# A nanobody interface with a Streptomyces YrhB family protein

The target was a YrhB family protein from Streptomyces, and the sequence used may represent a single domain of it.

Target sequence: MIEREAAVRAVEEQLERDYQQWRAVSVNATRMAVVRVEEHELVWIVSWQSEEFVRTRNSGYMLVGNGPYLVDRVDGGLHQIGVVR

The binder was a nanobody (VHH) of 119 residues.

Starting design: QLQLVESGGGLVQPGGSLRLSCEASGFTDSITYNWWYRQAPGKQRELVAFIRISGSTDYADSVKGRFTISRDNAKNTVYLQMNSLRPEDTAIYYCAKQLVLDSDGDDYWGKGTPVTVSS

Predicted structure:
């Protein structure tokens, strides 16, 4: 079973990959940070925001339309809600 | 009672070093983001250093190569090693912590430790 801390670390690592991909096509890309982790029967639900929002609590840095990551509690597989691939 | 207490500030000559500590008490969760920021008189606060849950770090350009943030989870303490200090590093240094919880967590800030770099 994937533990809470492992799920958070996995999502943080994925957010770094997301940032690197985003910065390759946009000068406005910003790093992202985990802000909440919720336990559910089959998944961890891991919510995230911009690092600037986390550090400043200024709503001007809040990302909108960003869905959380789900982390499968058995195998650690990541799935992002609200993103069309 | 959740509390952050900074220490290790003081007066130092240019080129000198200081190590700041930020001891956290009352916290039971080690999944946190931690950072240092500083504020000089008449200036806006400035992010100095940031350490992520993974342990990776980032720094303001003005301190890269001179300052190092680190964390000792066993002691519930975050450090800022400041080398090659300059007069423009003079400020009150604050530590902060953001908890990652199963509900929205708050950030926590210390009361600050003053650092003066002067001949």
């Amino acid at each position: 079973m994937i533990e809470r801390e492992a799920a958070v670390r996995a999502v943080e690592e994925q957010l770094e990959r997301d940032y690197q991909q985003w910065r390759a096509v946009s000068v406005n890309a910003t790093r992202m940070a985990v802000v909440r982790v919720e336990e559910h029967e089959l998944v961890w639900i891991v919510s995230w925001q911009s690092e600037e929002f986390v550090r400043t609590r200024n709503s001007g840095y809040m990302l909108v339309g960003n869905g959380p990551y789900l982390v499968d509690r058995v195998d650690g597989g990541l799935h992002q809600i609200g993103v069309v691939r | 009672q959740l509390q952050l207490v900074e220490s290790g500030g003081g007066l130092v000559q240019p080129g000198g070093s200081l190590r700041l500590s930020c001891e956290a008490s009352g916290f039971t969760d080690s999944i946190t983001y931690n950072w240092w920021y500083r504020q000089a008189p008449g200036k806006q606060r400035e992010l100095v250093a940031f350490i992520r849950i993974s342990g990776s770090t980032d720094y303001a350009d003005s301190v890269k190569g001179r300052f190092t943030i680190s964390r000792d989870n066993a002691k519930n303490t975050v450090y800022l090693q400041m080398n090659s200090l300059r007069p423009e590093d003079t400020a009150i240094y604050y530590c902060a912590k953001q908890l990652v919880l199963d509900s929205d967590g708050d950030d926590y800030w210390g009361k600050g430790t003053p650092v003066t770099v002067s001949s």

Positions were counted sequentially along each chain, without an antibody numbering scheme. The target's site included helical residues from R4 to E13, a strand from A33 to E38, and the helical residues E51, V54 and R55, with R31 and R57 in loops. It thus offered several valines among many charged side chains. All structures and binding effects described here were computed, not measured.

## CDR3 and CDR2 against the strand and helices

The first variant carried Q98->F in CDR3, where glutamine had touched target V54 and hydrogen-bonded to target R57. It was predicted to bind far better, and it became the best design so far. The phenylalanine gave up the hydrogen bond but lay against target V35 as well as V54, while binder D107 came to rest on target R57. Covering the valines with a nonpolar ring was probably worth more than the polar contact it replaced.

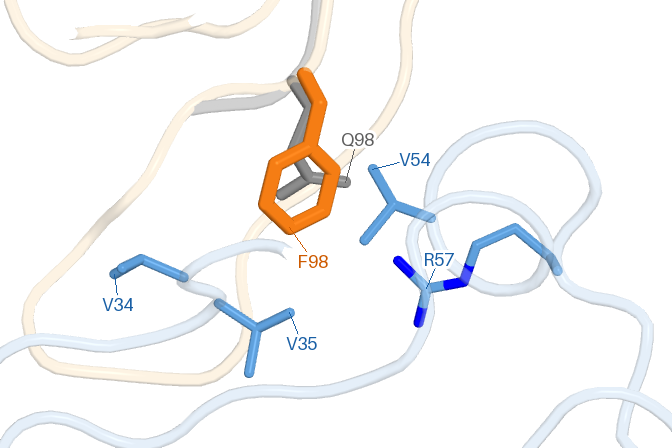
Q98->F is shown with the old side chain in gray, the new one in orange, and target V34, V35, V54 and R57 in blue. In every panel, a dashed line is a polar contact in that particular model; the description keeps to bonds found in a majority of the models.

D102->E lengthened a CDR3 aspartate that had only grazed target R4, R36, V37 and E38. Predicted binding was about the same, so D102 stayed. The glutamate reached target R4 to form a salt bridge, but it also came close to target E39. The attraction and repulsion may have cancelled.

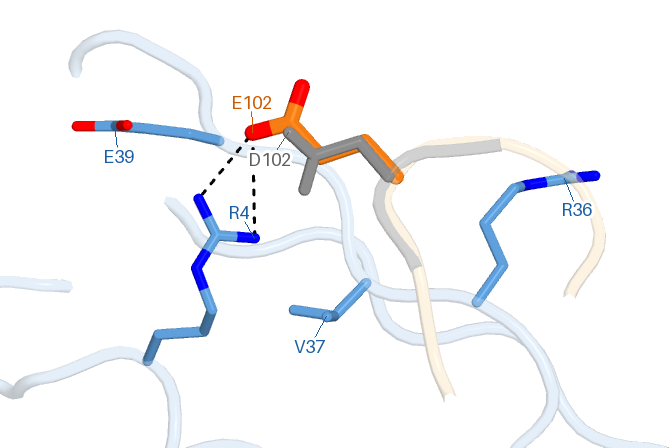
D102->E is shown beside target R4, R36, V37 and E39.

In CDR2, I53->R replaced an isoleucine that leaned on target V8 while its backbone hydrogen-bonded to target R9 and E12. This variant was predicted to bind far worse and was set aside. Arginine formed a salt bridge with target E12, but the isoleucine's contacts disappeared, and binder S30 and I31 lost hold of target E5. A new charge pair apparently could not repay the loss of a close nonpolar fit and the bonds around it.

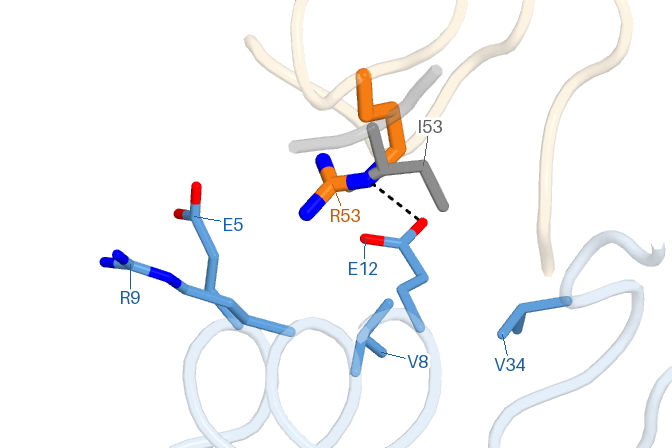
I53->R appears with target E5, V8, R9 and E12.

F98->I exchanged the binder's ring over target V35 and V54 for a smaller, branched side chain. The prediction was for worse binding, and F98 was retained. Isoleucine reached only V54, and binder D107 lost its contact with target R57. Being hydrophobic seemed insufficient here without the breadth to span both valines.

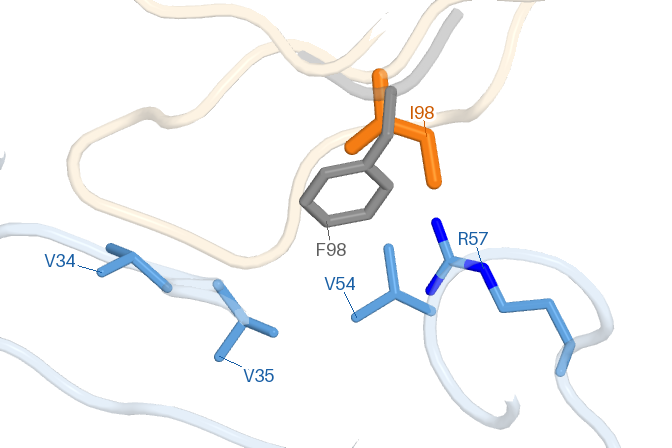
F98->I is drawn with target V34, V35, V54 and R57.

Further along CDR3, D107->T altered the aspartate resting on target R57. The variant was predicted to bind better and became the best design so far. Threonine kept that contact and added a hydrogen bond to the backbone of target V54, while binder D106 formed a salt bridge with target R57. The small hydroxyl side chain probably suited the exposed backbone and left its neighbor free to pair with the arginine.

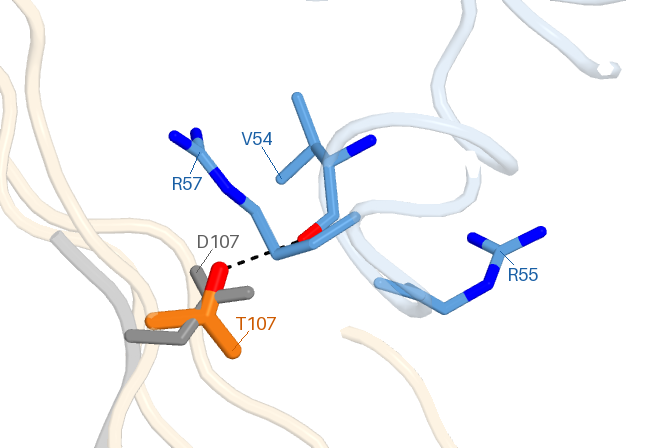
D107->T is shown near target V54, R55 and R57.

## Contacts spread across the CDRs

S30->R + S54->D + F98->Y + D102->Q changed all three CDRs. Binder S30 had hydrogen-bonded to target E5, S54 to target E12, and the backbone of D102 to target R36, while F98 covered target V35 and V54. The combination was predicted to bind far worse and was dropped. In a shifted pose, binder R30 and D54 had no lasting partners, Y98 met target S47 and P68, and Q102 only brushed target M62. Placing an aspartate beside target E12 may have contributed, but no substitution was tested separately.

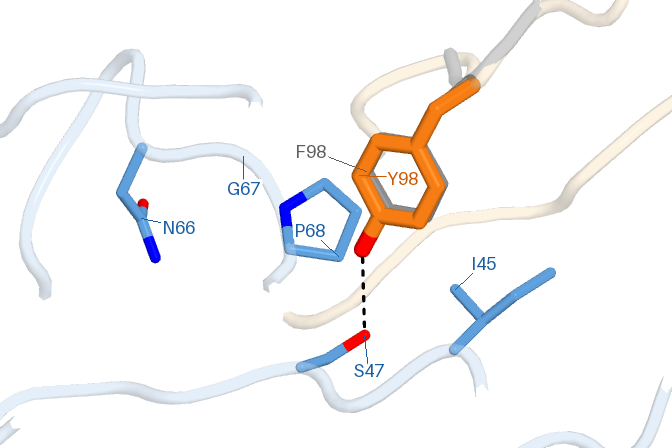
F98->Y is shown with target I45, S47, N66, G67 and P68, with the old binder laid onto the new pose.

Another variant combined S54->E + F98->L + V100->E + D102->K. Binder S54 had bonded to target E12, F98 had covered target V35 and V54, and the D102 backbone had bonded to target R36. Binder V100 had lain against target V34 and R36, with a backbone hydrogen bond to target R4. Binding was predicted to be far worse, and none of these was kept. The nanobody could not be placed reliably, so no new contacts could explain the result. An acid facing target E12, or a charge beside target V34, was a plausible liability.

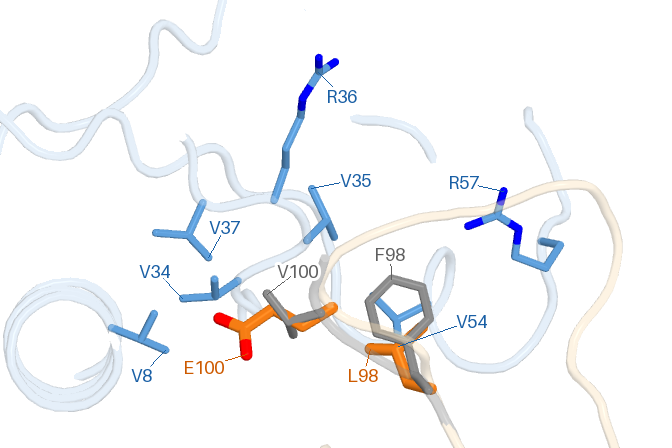
F98->L and V100->E are laid onto the earlier design's pose, near target V34, V35, R36 and V54.

S103->T added a methyl group to a CDR3 serine that made only glancing contact with target V35 and R36. Predicted binding hardly changed, and the serine stayed. Threonine was just as peripheral, although binder G105 gained a backbone-to-backbone hydrogen bond with target V35. This side chain probably lay too far out for a small change to matter.

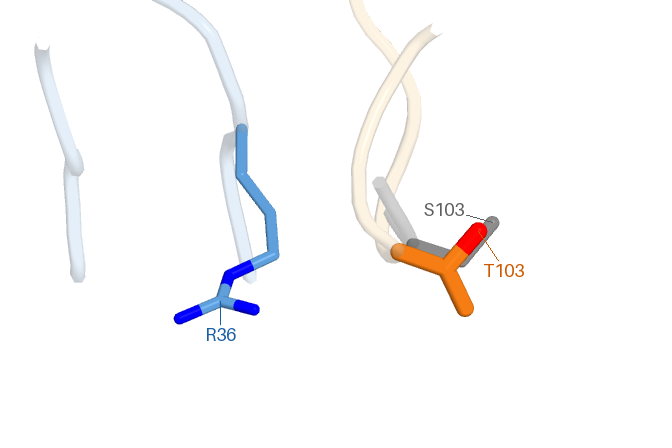
S103->T is shown next to target R36.

## CDR1, CDR2 and the helical surfaces

Y33->R replaced a CDR1 tyrosine that lay against target E12 and A33 and hydrogen-bonded to E12 and the backbone of target V34. The variant was predicted to bind far worse, so Y33 remained. Arginine formed salt bridges with target E12 and E51, but the bond to V34 vanished, as did those from binder S30 to target E5 and from the binder I53 backbone to target E12. The rigid ring and its hydroxyl probably linked helix and strand in a way that a flexible cation could not.

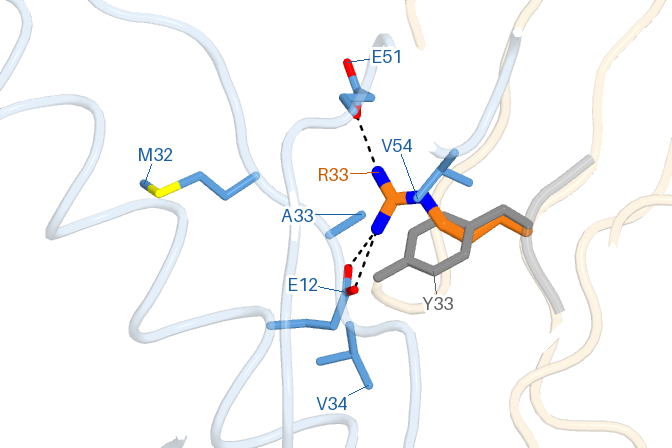
Y33->R appears among target E12, A33, V34 and E51.

Y33->G + F50->W + F98->Y + L101->K altered that same tyrosine and the ring over target V35 and V54. It also changed binder F50, which had rested on target E51 and R55, and L101, whose backbone had paired with that of target V37. Far worse binding was predicted, and the set was discarded. No dependable arrangement of the complex emerged. Removing the well-connected tyrosine side chain was a likely cost, though its share could not be separated from the rest.

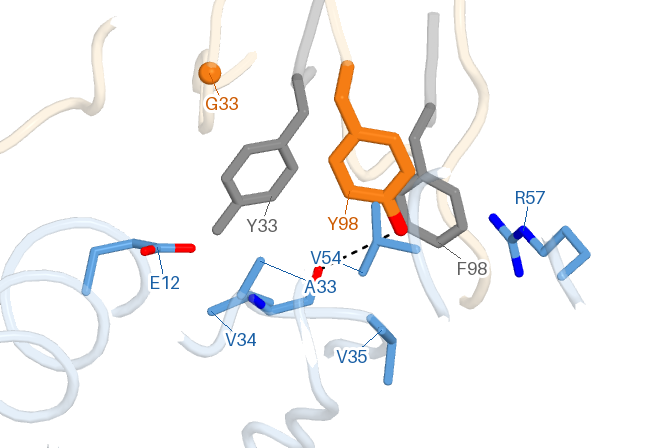
F98->Y and Y33->G are drawn with target E12, A33, V34, V35 and V54.

I31->L moved the branch point of a CDR1 side chain that nestled against target R4, E5 and V8. It was predicted to bind about equally well, leaving the best design so far unchanged. Leucine touched the same residues, which suggested that this patch accepted either aliphatic shape.

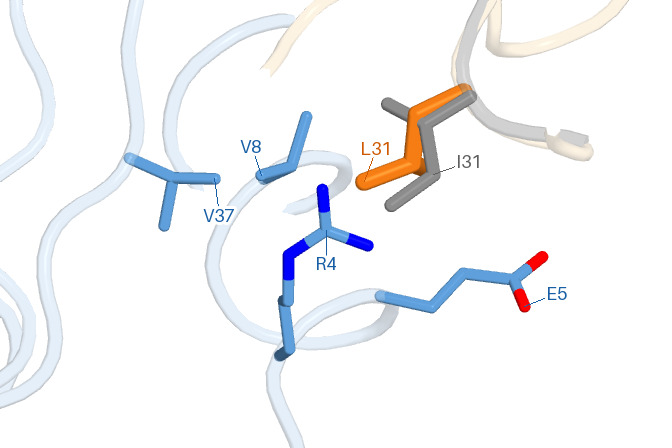
I31->L is shown against target R4, E5, V8 and V37.

In CDR2, F50->R put a positive charge in place of the ring lying on target E51 and R55. The prediction was for far worse binding, and F50 was kept. Arginine made a salt bridge with target E51 but approached target R31, and binder L47 in the framework lost contact with target R55. Repulsion and the loss of a flat packing surface probably outweighed the salt bridge.

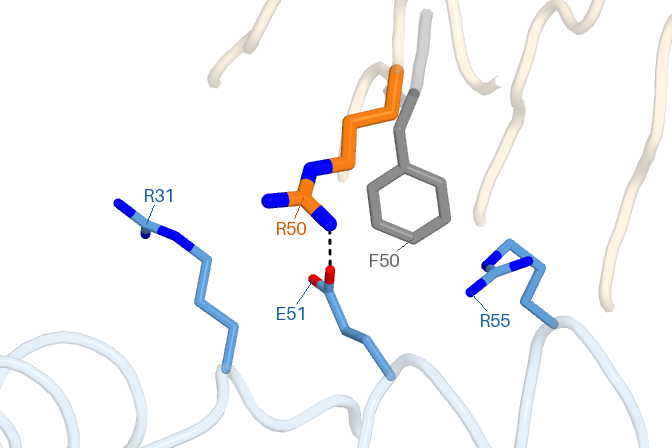
F50->R appears with target R31, E51 and R55.

The next variant carried S30->H + W35->Y + I53->H + S103->Q. Binder S30 had bonded to target E5, W35 had lain on target R55, I53 had met target V8 and E12, and S103 had skimmed target V35 and R36. It was predicted to bind far worse and was not carried forward. Its position on the target was too uncertain for contacts to be read. The histidines may have fitted poorly against the helix, but the cause remained unresolved.

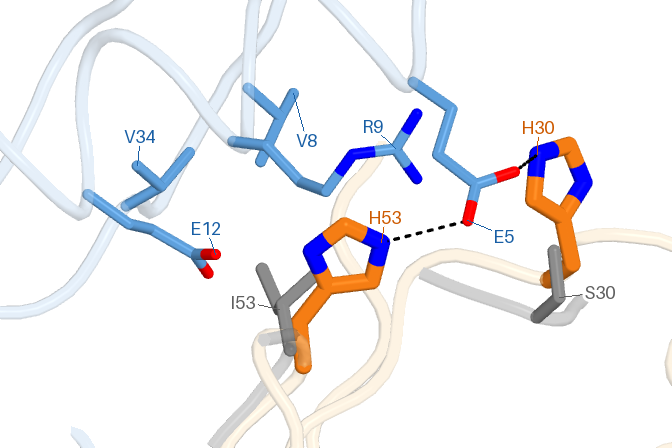
I53->H and S30->H are shown with target E5, V8, R9 and E12.

I31->L + S54->T + D58->T + S103->T also spanned the CDRs. Binder I31 had touched target R4, E5 and V8, S54 had bonded to target E12, and S103 had skimmed the strand. Binder D58 had formed a salt bridge with target R31 while sitting near the like charge of target E51. Together the substitutions were predicted to improve binding, and all four entered the best design so far.

Binder T54 preserved the hydrogen bonds to target E12 and added packing against target R9 and E12, while T58 had no persistent contact. Binder L31 and T103 touched what their predecessors had, and each had been neutral alone. The gain therefore may have come from closer packing at 54, relief of repulsion at 58, or the combination.

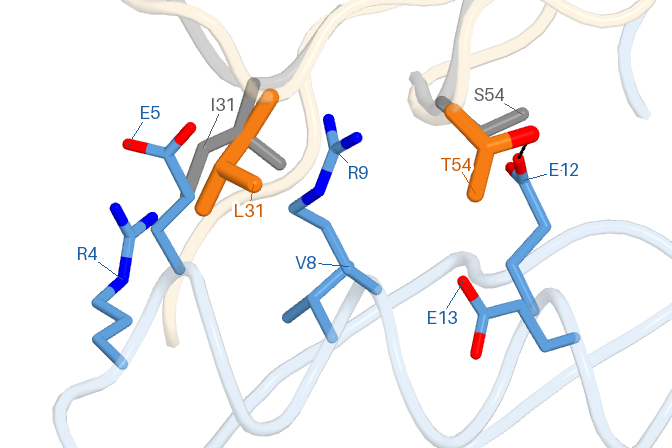
I31->L and S54->T are drawn along target R4, E5, V8, R9, E12 and E13.

## Side chains facing target R55 and V8

F50->N placed a small amide where the binder's ring had covered target E51 and R55. This variant was predicted to bind worse and was set aside. Asparagine hydrogen-bonded to E51 but no longer touched R55. As with arginine at this position, a polar bond to the glutamate seemed a poor trade for aromatic packing.

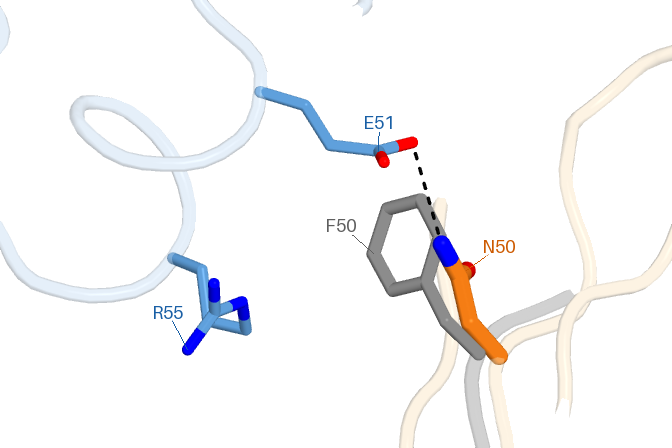
F50->N is shown beside target E51 and R55.

W35->Y, now on its own, reduced the size of the CDR1 ring lying on target R55. Binding was predicted to be far worse, so tryptophan stayed. Tyrosine still touched R55 and even bonded to its backbone. However, binder T107 lost its hydrogen bond to target V54, and binder T54 lost contact with target R9. The larger ring may have helped seat the whole nanobody, though the contacts only partly explained so large a drop.

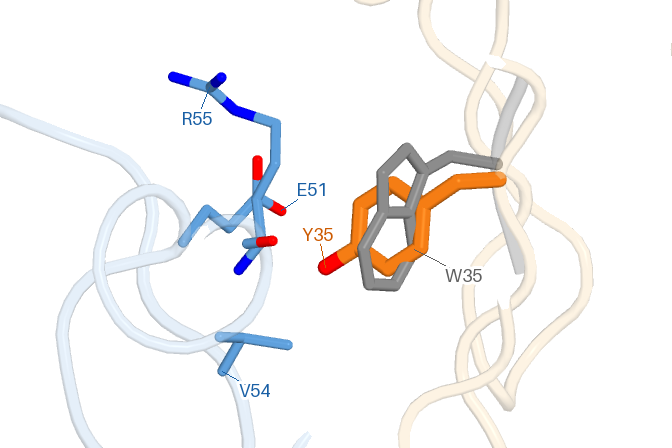
W35->Y appears with target E51, V54 and R55.

L31->Q introduced a polar side chain where the binder's leucine met target R4, E5 and V8. The variant was predicted to bind worse, and L31 was retained. Glutamine hydrogen-bonded to the backbone of target E5 and still touched E5 and V8, but it lost R4. Since isoleucine and leucine had performed alike, nonpolar character probably mattered more here than exact shape.

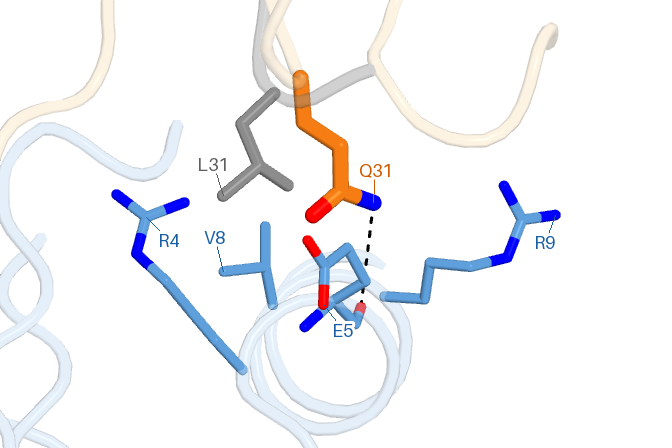
L31->Q is shown with target R4, E5, V8 and R9.

## The whole interface

The best design overall carried I31->L + S54->T + D58->T + Q98->F + S103->T + D107->T. It was predicted to bind far better than the start, and its interface was modelled with confidence.

Final design: QLQLVESGGGLVQPGGSLRLSCEASGFTDSLTYNWWYRQAPGKQRELVAFIRITGSTTYADSVKGRFTISRDNAKNTVYLQMNSLRPEDTAIYYCAKFLVLDTDGDTYWGKGTPVTVSS

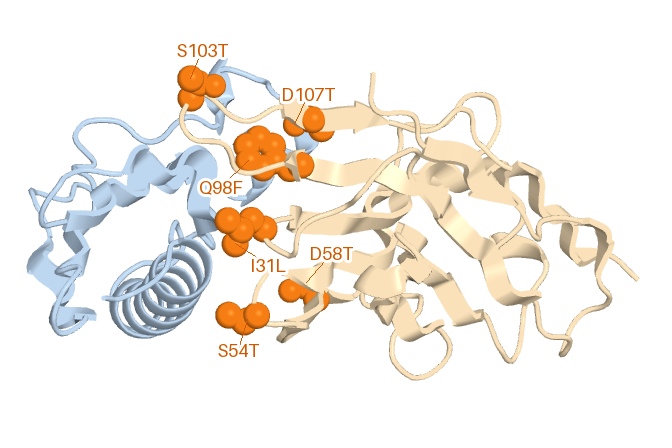
The final complex is shown with the target in pale blue, the binder in pale orange, and the side chains that differ from the start as orange spheres.

The predictions favored a binder built around aromatic side chains: F98 across target V35 and V54, Y33 between target E12 and the strand, and W35 and F50 against target R55. Over target V8 they favored aliphatic residues, with leucine or isoleucine at binder position 31 and isoleucine at 53. Small hydroxyl side chains suited the polar contacts, with binder S30 at target E5, T54 at target E12, and T107 at the backbone of target V54. Along the target's strand, binder V100 supplied packing, L101 and G105 supplied backbone hydrogen bonds, and D104 paired with target R36. Binder positions 102 and 103 tolerated conservative changes.

The predictions disfavored smaller side chains at binder positions 35 and 98, amides at 31 and 50, and arginine at 33, 50 or 53. Although this target carried many charges, gaining a salt bridge or hydrogen bond at the expense of a well-fitted aromatic or aliphatic side chain consistently lowered predicted binding.